# Reading a helical surface: a nanobody against ribosomal protein L29

A phenylalanine is the only aromatic residue at this site on the bacterial 50S ribosomal protein L29. It shares a helical surface with leucines, small polar residues, glutamines, arginines and a glutamate. What should a binder offer such a mixture?

Target sequence: MRKVITPSELHTKNENELSALFRKVSQDLTGTKAGSAERRNALASLENIQRARACRQTLRPKPPGF

Starting nanobody, 124 residues: QVQLVESGGGLVQAGGSLRLSCAASRRGFIILIMAWFRQAPGKEREFVAKIKLSDGSTTYGDSVKGRFTISRDNAEYLVYLQMDSLKPEDTAVYYCAAEGIIYYGGRMRERIYWGQGTQVTVSS

All structures and binding changes here come from computation, and none from measurement. Residues are numbered sequentially along each chain, with no antibody scheme. Each design mutates the nanobody and is compared with the running best, initially the starting sequence. CDR1, CDR2 and CDR3 are the nanobody's binding loops.

## Isoleucine 31 to arginine, glycine 106 to phenylalanine

Q: Ile31 in CDR1 grazes target Thr30, and the backbone of Gly106 in CDR3 hydrogen-bonds to target Arg51. What happens when both grow?

A: Computed binding goes down, and the nanobody has no reliable placement. Either the new charge or the bulky ring could be responsible.

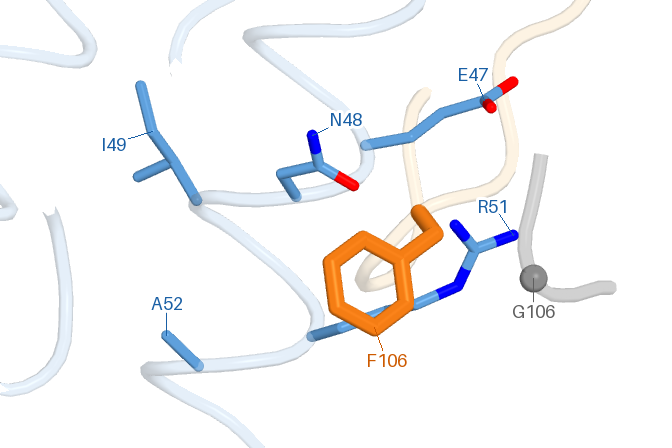
Glycine 106 to phenylalanine, overlaid on the earlier pose near target Glu47 and Arg51, with the old side chain gray, the new one orange and target residues blue. Dashes in these pictures mark polar contacts in a single prediction; the text counts only contacts that most of the models share.

## Methionine 108 to proline

Q: Met108 in CDR3 lies against target Leu46 and Glu47, and its backbone hydrogen-bonds to Glu47. Can proline do that job?

A: The mutation is predicted to impair binding, and the pose becomes uncertain. Proline has no backbone NH to donate and far less reach, so it probably compromises both roles.

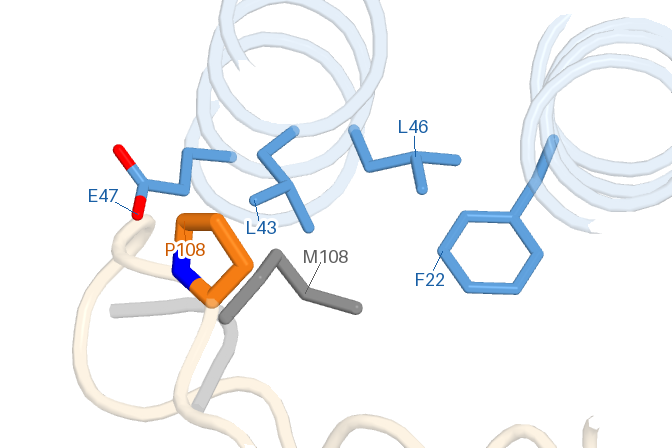
Methionine 108 to proline, overlaid on the earlier pose near target Leu46 and Glu47.

## Glycine 106 to aspartate

Q: Gly106 meets the positive target Arg51 through its backbone. What does a negative side chain do here?

A: It brings a predicted loss, with no dependable pose. The loop may need glycine's backbone freedom, or its small size, more than an extra charge pair.

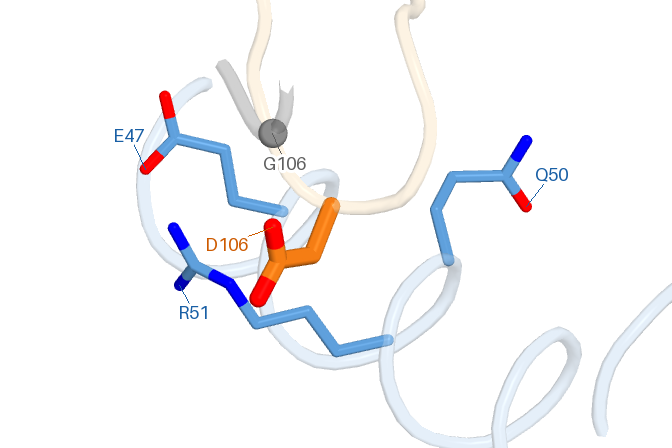
Glycine 106 to aspartate, overlaid on the earlier pose near target Glu47 and Arg51.

## Leucine 32 to aspartate, serine 54 to glycine

Q: Leu32 in CDR1 and Ser54 in CDR2 both rest on target Thr30. How does the design fare with a charge at one and no side chain at the other?

A: Computed binding falls, and no clear arrangement emerges. Replacing a nonpolar contact with a water-loving carboxylate is plausibly costly, though the glycine may contribute.

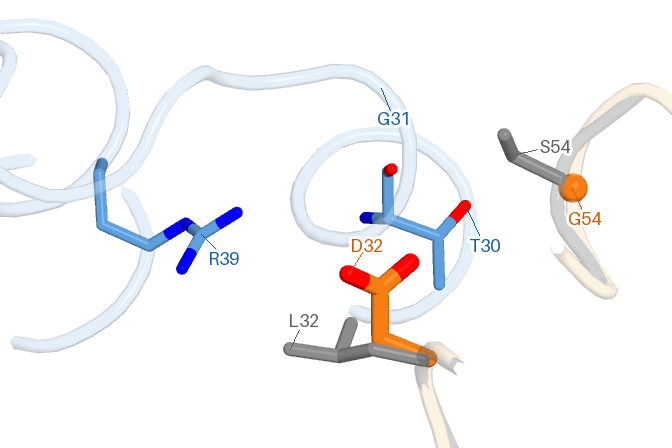
Leucine 32 to aspartate and serine 54 to glycine, overlaid on the earlier pose near target Thr30.

## Serine 54 to threonine, glycine 106 to glutamate

Q: Ser54 touches target Thr30, and Gly106 bonds to target Arg51. What follows from an added methyl group and a longer acid?

A: The pair is predicted to impair binding and leaves the placement in doubt. The earlier aspartate casts suspicion on position 106, but threonine is not tested alone.

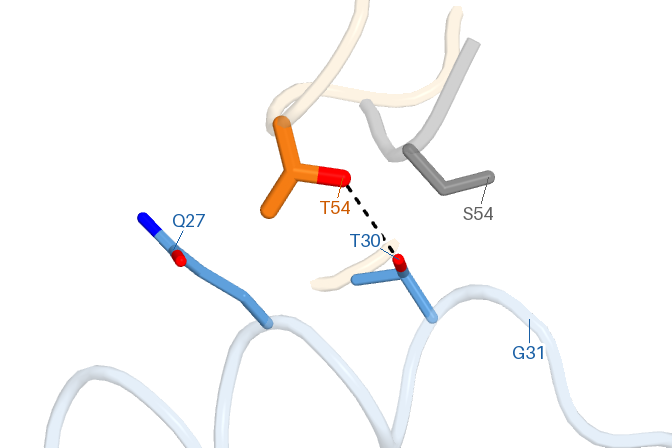
Serine 54 to threonine, with target Gln27 and Thr30.

## Tyrosine 103 to valine

Q: The ring of Tyr103 in CDR3 leans on target Gln50. Will a compact hydrophobic side chain serve?

A: The result is a predicted loss, without a trustworthy pose. Valine probably cannot supply the reach or flat surface that tyrosine offers the glutamine.

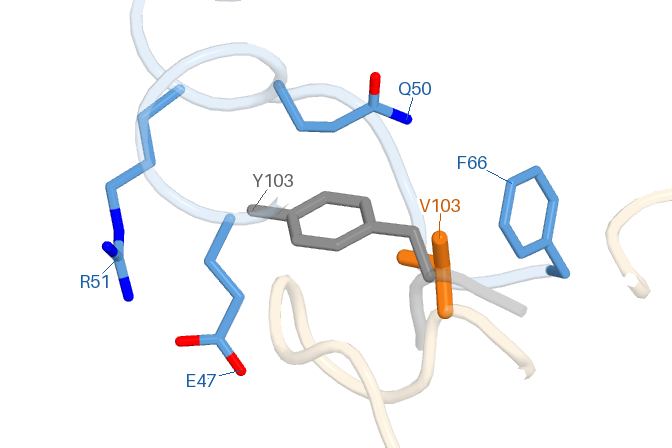
Tyrosine 103 to valine, with target Glu47, Gln50 and Arg51.

## Methionine 108 to leucine

Q: Met108 covers target Leu46 and Glu47 while its backbone bonds to the latter. Is leucine interchangeable with it?

A: Computed binding goes down, and the pose is unresolved. Leucine keeps both the backbone NH and the nonpolar character, so methionine's long, unbranched shape likely matters.

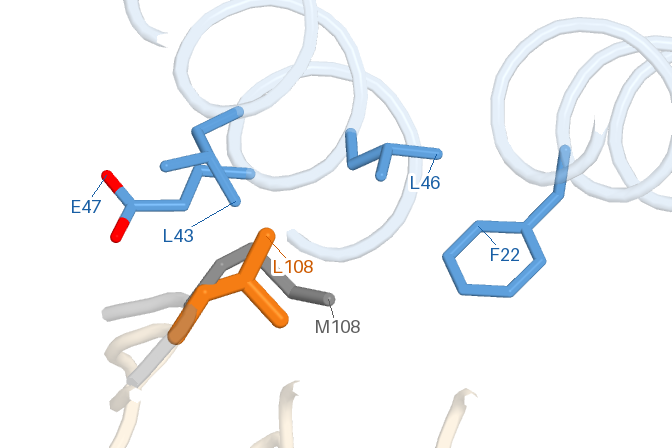
Methionine 108 to leucine, with target Phe22, Leu43, Leu46 and Glu47.

## Serine 54 to alanine

Q: Ser54 sits against target Thr30. How much does its hydroxyl matter?

A: Predicted binding is essentially unchanged. Alanine keeps the contact, suggesting that the hydroxyl adds little. The running best retains serine.

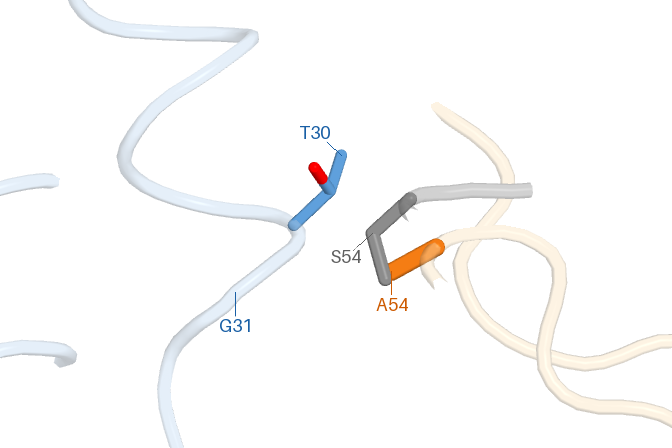
Serine 54 to alanine, with target Thr30 and Gly31.

## Serine 54 to aspartate

Q: What if Ser54, still against target Thr30, takes on a negative charge?

A: Computed binding stays about level. Aspartate also touches Thr30, perhaps with its charge left in water. This mutation is not kept either.

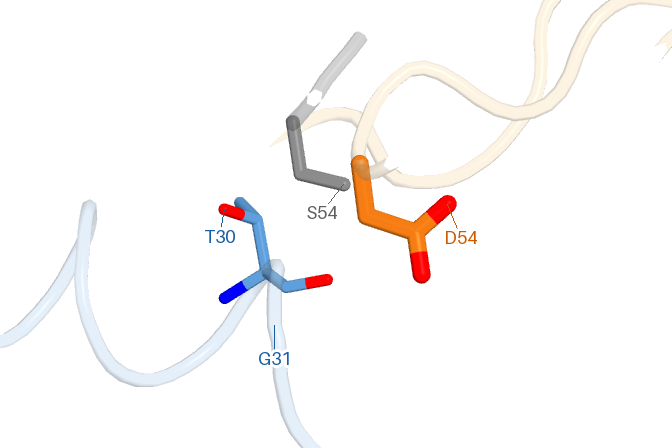
Serine 54 to aspartate, with target Thr30 and Gly31.

## Isoleucine 30 to leucine, methionine 108 to glycine

Q: Ile30 in CDR1 contacts target Phe22, Ser26 and Leu29, while Met108 contacts target Leu46 and Glu47. What comes of reshaping one side chain and removing the other?

A: A predicted loss follows, with no settled pose. Losing methionine's packing would fit the other results at 108, but the effect of Leu30 cannot be separated out.

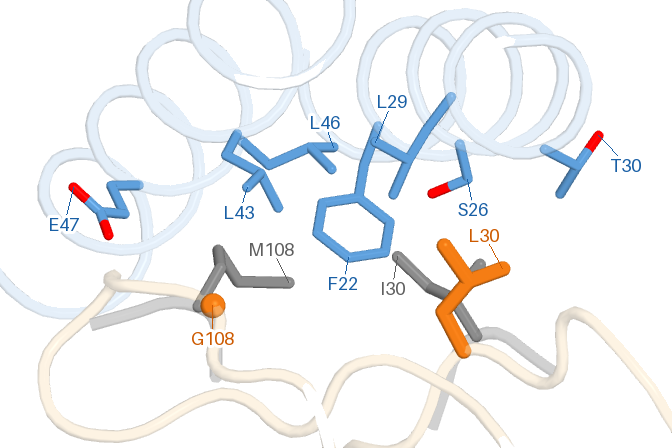
Isoleucine 30 to leucine and methionine 108 to glycine, overlaid on the earlier pose near target Phe22, Leu29 and Leu46.

## Isoleucine 101 to leucine

Q: Ile101 in CDR3 nestles against target Leu29 and Leu43. Does moving a branch along its side chain matter?

A: This is predicted to improve binding, and the design becomes the running best. Leu101 only brushes target Ser26, Leu43 and Leu46, but the whole pose shifts. Nanobody Lys52 meets target Thr30, Ser54 reaches target Gln27, and Glu99 forms a salt bridge with target Arg39. Nanobody Ile30 leaves target Leu29, while Arg107 no longer sits close to the like charge of target Arg51. The benefit probably comes from this reseating.

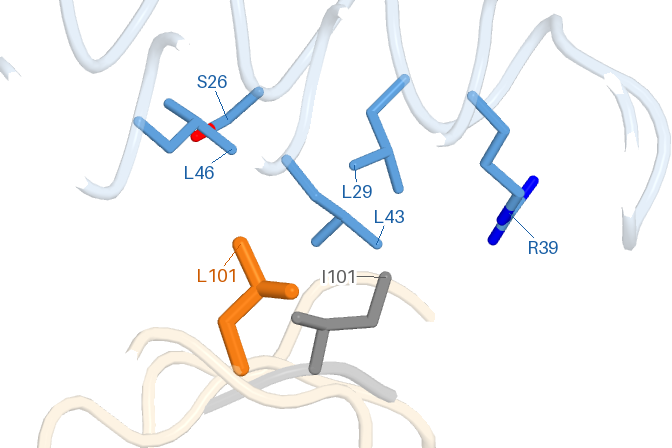
Isoleucine 101 to leucine, with target Ser26, Leu29, Leu43 and Leu46.

## Leucine 32 to tyrosine

Q: In the new running best, Leu32 still lies on target Thr30. How does an aromatic ring do there?

A: Computed binding drops sharply, and the placement is unreliable. Together with the design carrying aspartate here, this suggests a preference for a medium-sized aliphatic side chain.

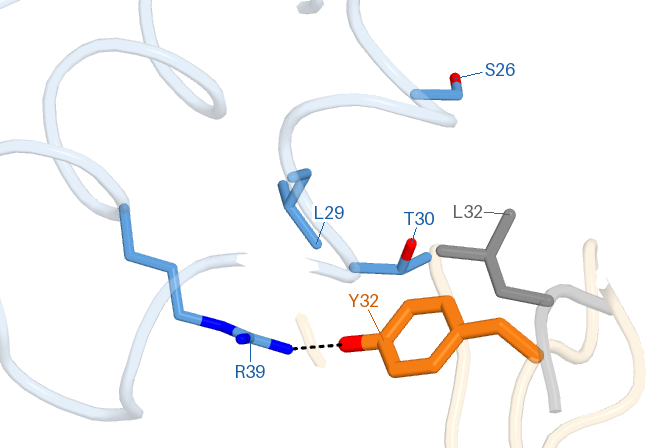
Leucine 32 to tyrosine, with target Ser26, Leu29 and Thr30.

## Glycine 106 to leucine

Q: Gly106 keeps its backbone bond to target Arg51. What about an uncharged, aliphatic replacement?

A: The predicted loss is large, with no credible pose. Aromatic, acidic and aliphatic replacements have all appeared in poorer designs, so the difficulty is probably having a side chain at all.

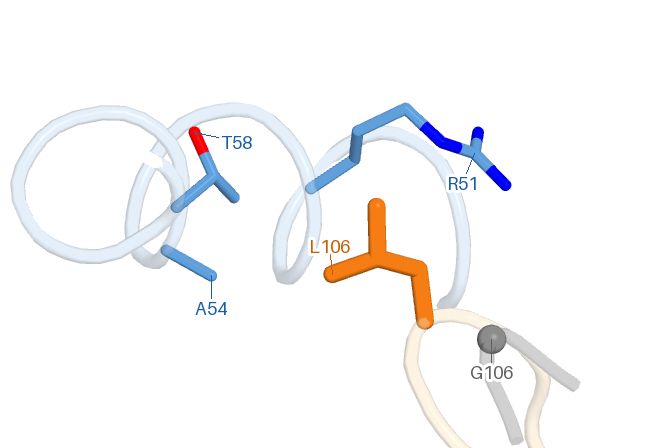
Glycine 106 to leucine, with target Arg51, Ala54 and Thr58.

## Serine 54 to leucine

Q: Since the shift, Ser54 rests on target Gln27. What does a larger, nonpolar residue do?

A: Computed binding goes up, making a new running best. Leu54 spans target Ser26 and Gln27, while nanobody Leu32 gains Ser26 and Asp55 gains Gln27. Leucine probably covers helix surface beyond serine's reach. Alanine and aspartate were tried in the earlier pose, so they are imperfect comparisons.

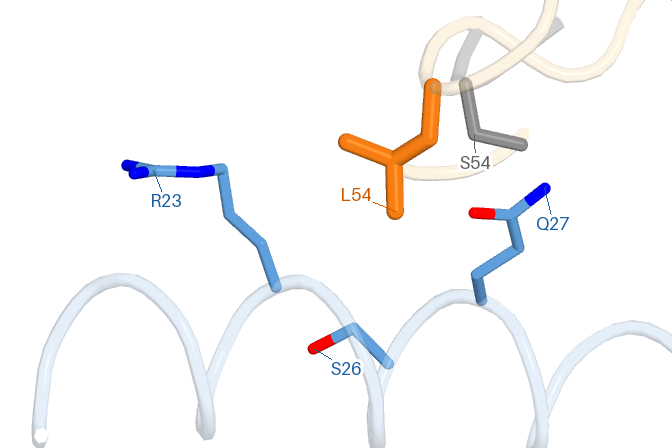
Serine 54 to leucine, with target Arg23, Ser26 and Gln27.

## Glutamate 99 to aspartate, arginine 107 to histidine

Q: In CDR3, Glu99 forms a salt bridge with target Arg39, and Arg107 with target Glu47. Can shorter residues stand in?

A: Together they are predicted to impair binding. Asp99 has no lasting target contact, and His107 touches Glu47 without a salt bridge. The new contacts of nanobody Leu32 and Asp55 also vanish. Aspartate is likely too short and histidine too weakly charged, though their shares are unknown.

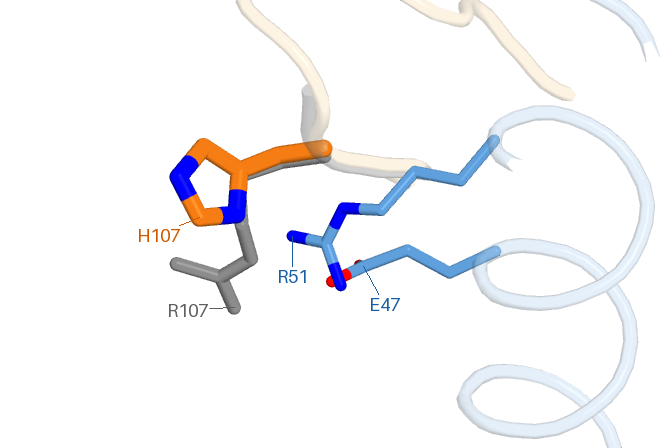
Arginine 107 to histidine, with target Glu47 and Arg51.

## Arginine 107 to methionine

Q: Arg107 pairs with target Glu47. Is a long side chain without charge enough?

A: Computed binding falls steeply. Met107 makes only glancing contact with Glu47. This single mutation points to the charge pair as arginine's main contribution.

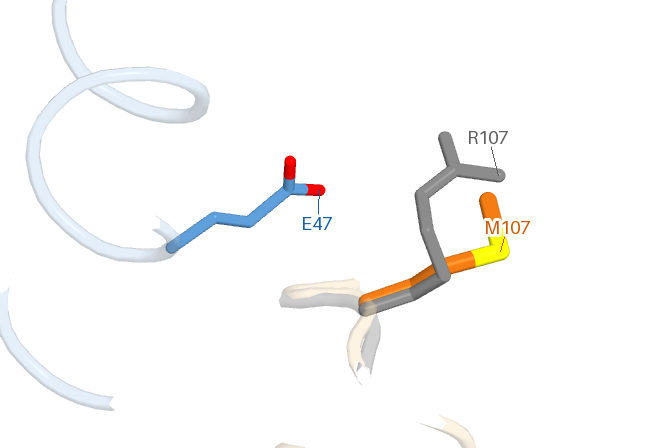
Arginine 107 to methionine, with target Glu47.

## Leucine 101 to tryptophan

Q: Leu101 lightly touches target Phe22, Ser26, Leu43 and Leu46. What happens with a much bigger side chain?

A: A large predicted loss results, and the pose is indeterminate. Light contact need not mean spare room, and the rigid double ring probably crowds the helices.

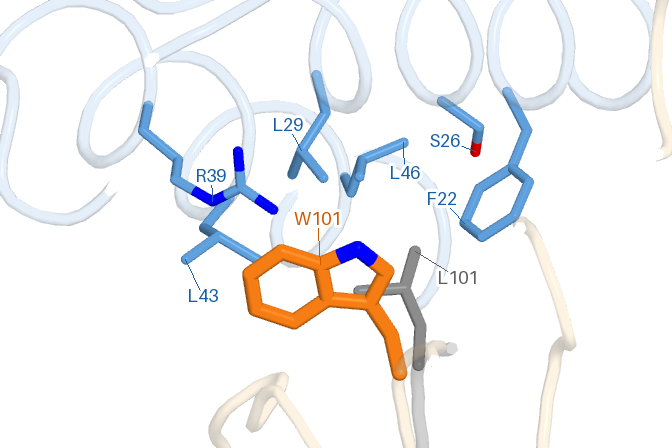
Leucine 101 to tryptophan, overlaid on the earlier pose near target Phe22, Leu43 and Leu46.

## Aspartate 55 to asparagine, arginine 107 to glutamate

Q: Asp55 in CDR2 touches and hydrogen-bonds to target Gln27, and Arg107 pairs with target Glu47. What if one charge is neutralized and the other reversed?

A: The combination is predicted to impair binding severely, leaving no convincing pose. Repulsion between nanobody Glu107 and target Glu47 is a likely cause, while asparagine's role remains unknown.

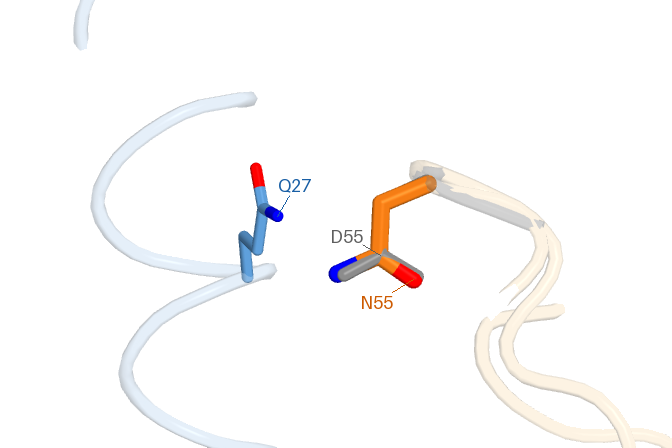
Aspartate 55 to asparagine, overlaid on the earlier pose near target Gln27.

## Aspartate 55 to glutamate, glutamate 110 to valine

Q: Asp55 bonds to target Gln27. Glu110 in CDR3 lies against target Arg39 and Leu43, forming a salt bridge with the arginine. What follows from lengthening one acid and replacing the other?

A: There is a predicted gain, and both mutations are kept. Glu55 merely skims target Gln27 and Thr30, while Val110 settles on target Leu29 and Leu43. Nanobody Leu101 now packs against target Leu46, and Met108 gains target Leu43 while losing Gln50. Better nonpolar packing may outweigh the lost polar bonds, especially as Glu99 still pairs with Arg39, but neither mutation is tested alone.

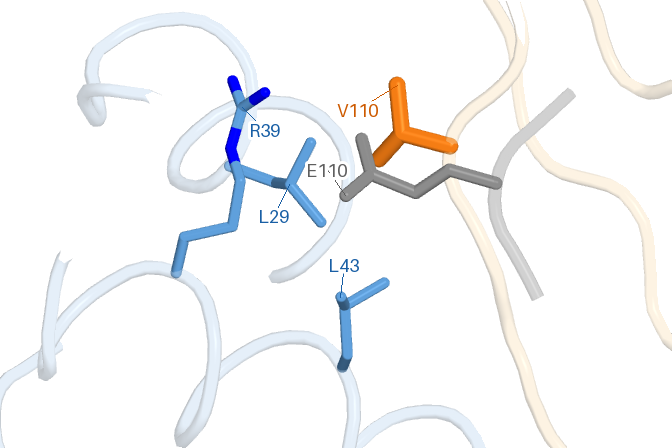
Glutamate 110 to valine, with target Leu29, Arg39 and Leu43.

## The resulting nanobody

The overall best carries serine 54 to leucine, aspartate 55 to glutamate, isoleucine 101 to leucine and glutamate 110 to valine. Its predicted binding is far better than the starting design's, with moderate confidence in the modelled interface.

Final sequence: QVQLVESGGGLVQAGGSLRLSCAASRRGFIILIMAWFRQAPGKEREFVAKIKLLEGSTTYGDSVKGRFTISRDNAEYLVYLQMDSLKPEDTAVYYCAAEGLIYYGGRMRVRIYWGQGTQVTVSS

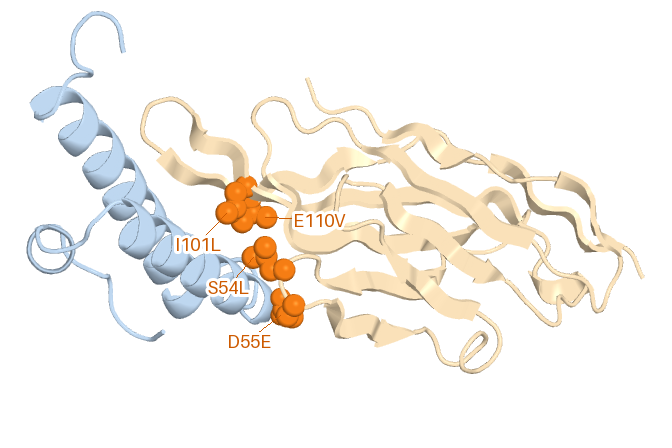
The final complex, with the target pale blue, the nanobody pale orange and the side chains that differ from the start as orange spheres.

## What this target wants

The predictions favor nonpolar side chains of the right shape over target Phe22, Leu29, Leu43 and Leu46. The nanobody supplies Ile30, Leu101, the unbranched Met108 and Val110, although valine's benefit is not isolated. Nearby, they favor nanobody Leu32 against target Thr30, and Leu54 along target Arg23, Ser26 and Gln27, with its backbone bonding to Arg23.

Around that patch, they favor long, complementary charges: nanobody Arg107 for target Glu47 and, less firmly established, Glu99 for target Arg39. Nanobody Tyr103 offers a ring to target Gln50, and the backbones of Gly106 and Met108 bond to target Arg51 and Glu47, respectively.

They argue against a side chain at nanobody position 106, large rings at 32 or 101, a small residue at 103, replacing Met108, and removing the positive charge at 107.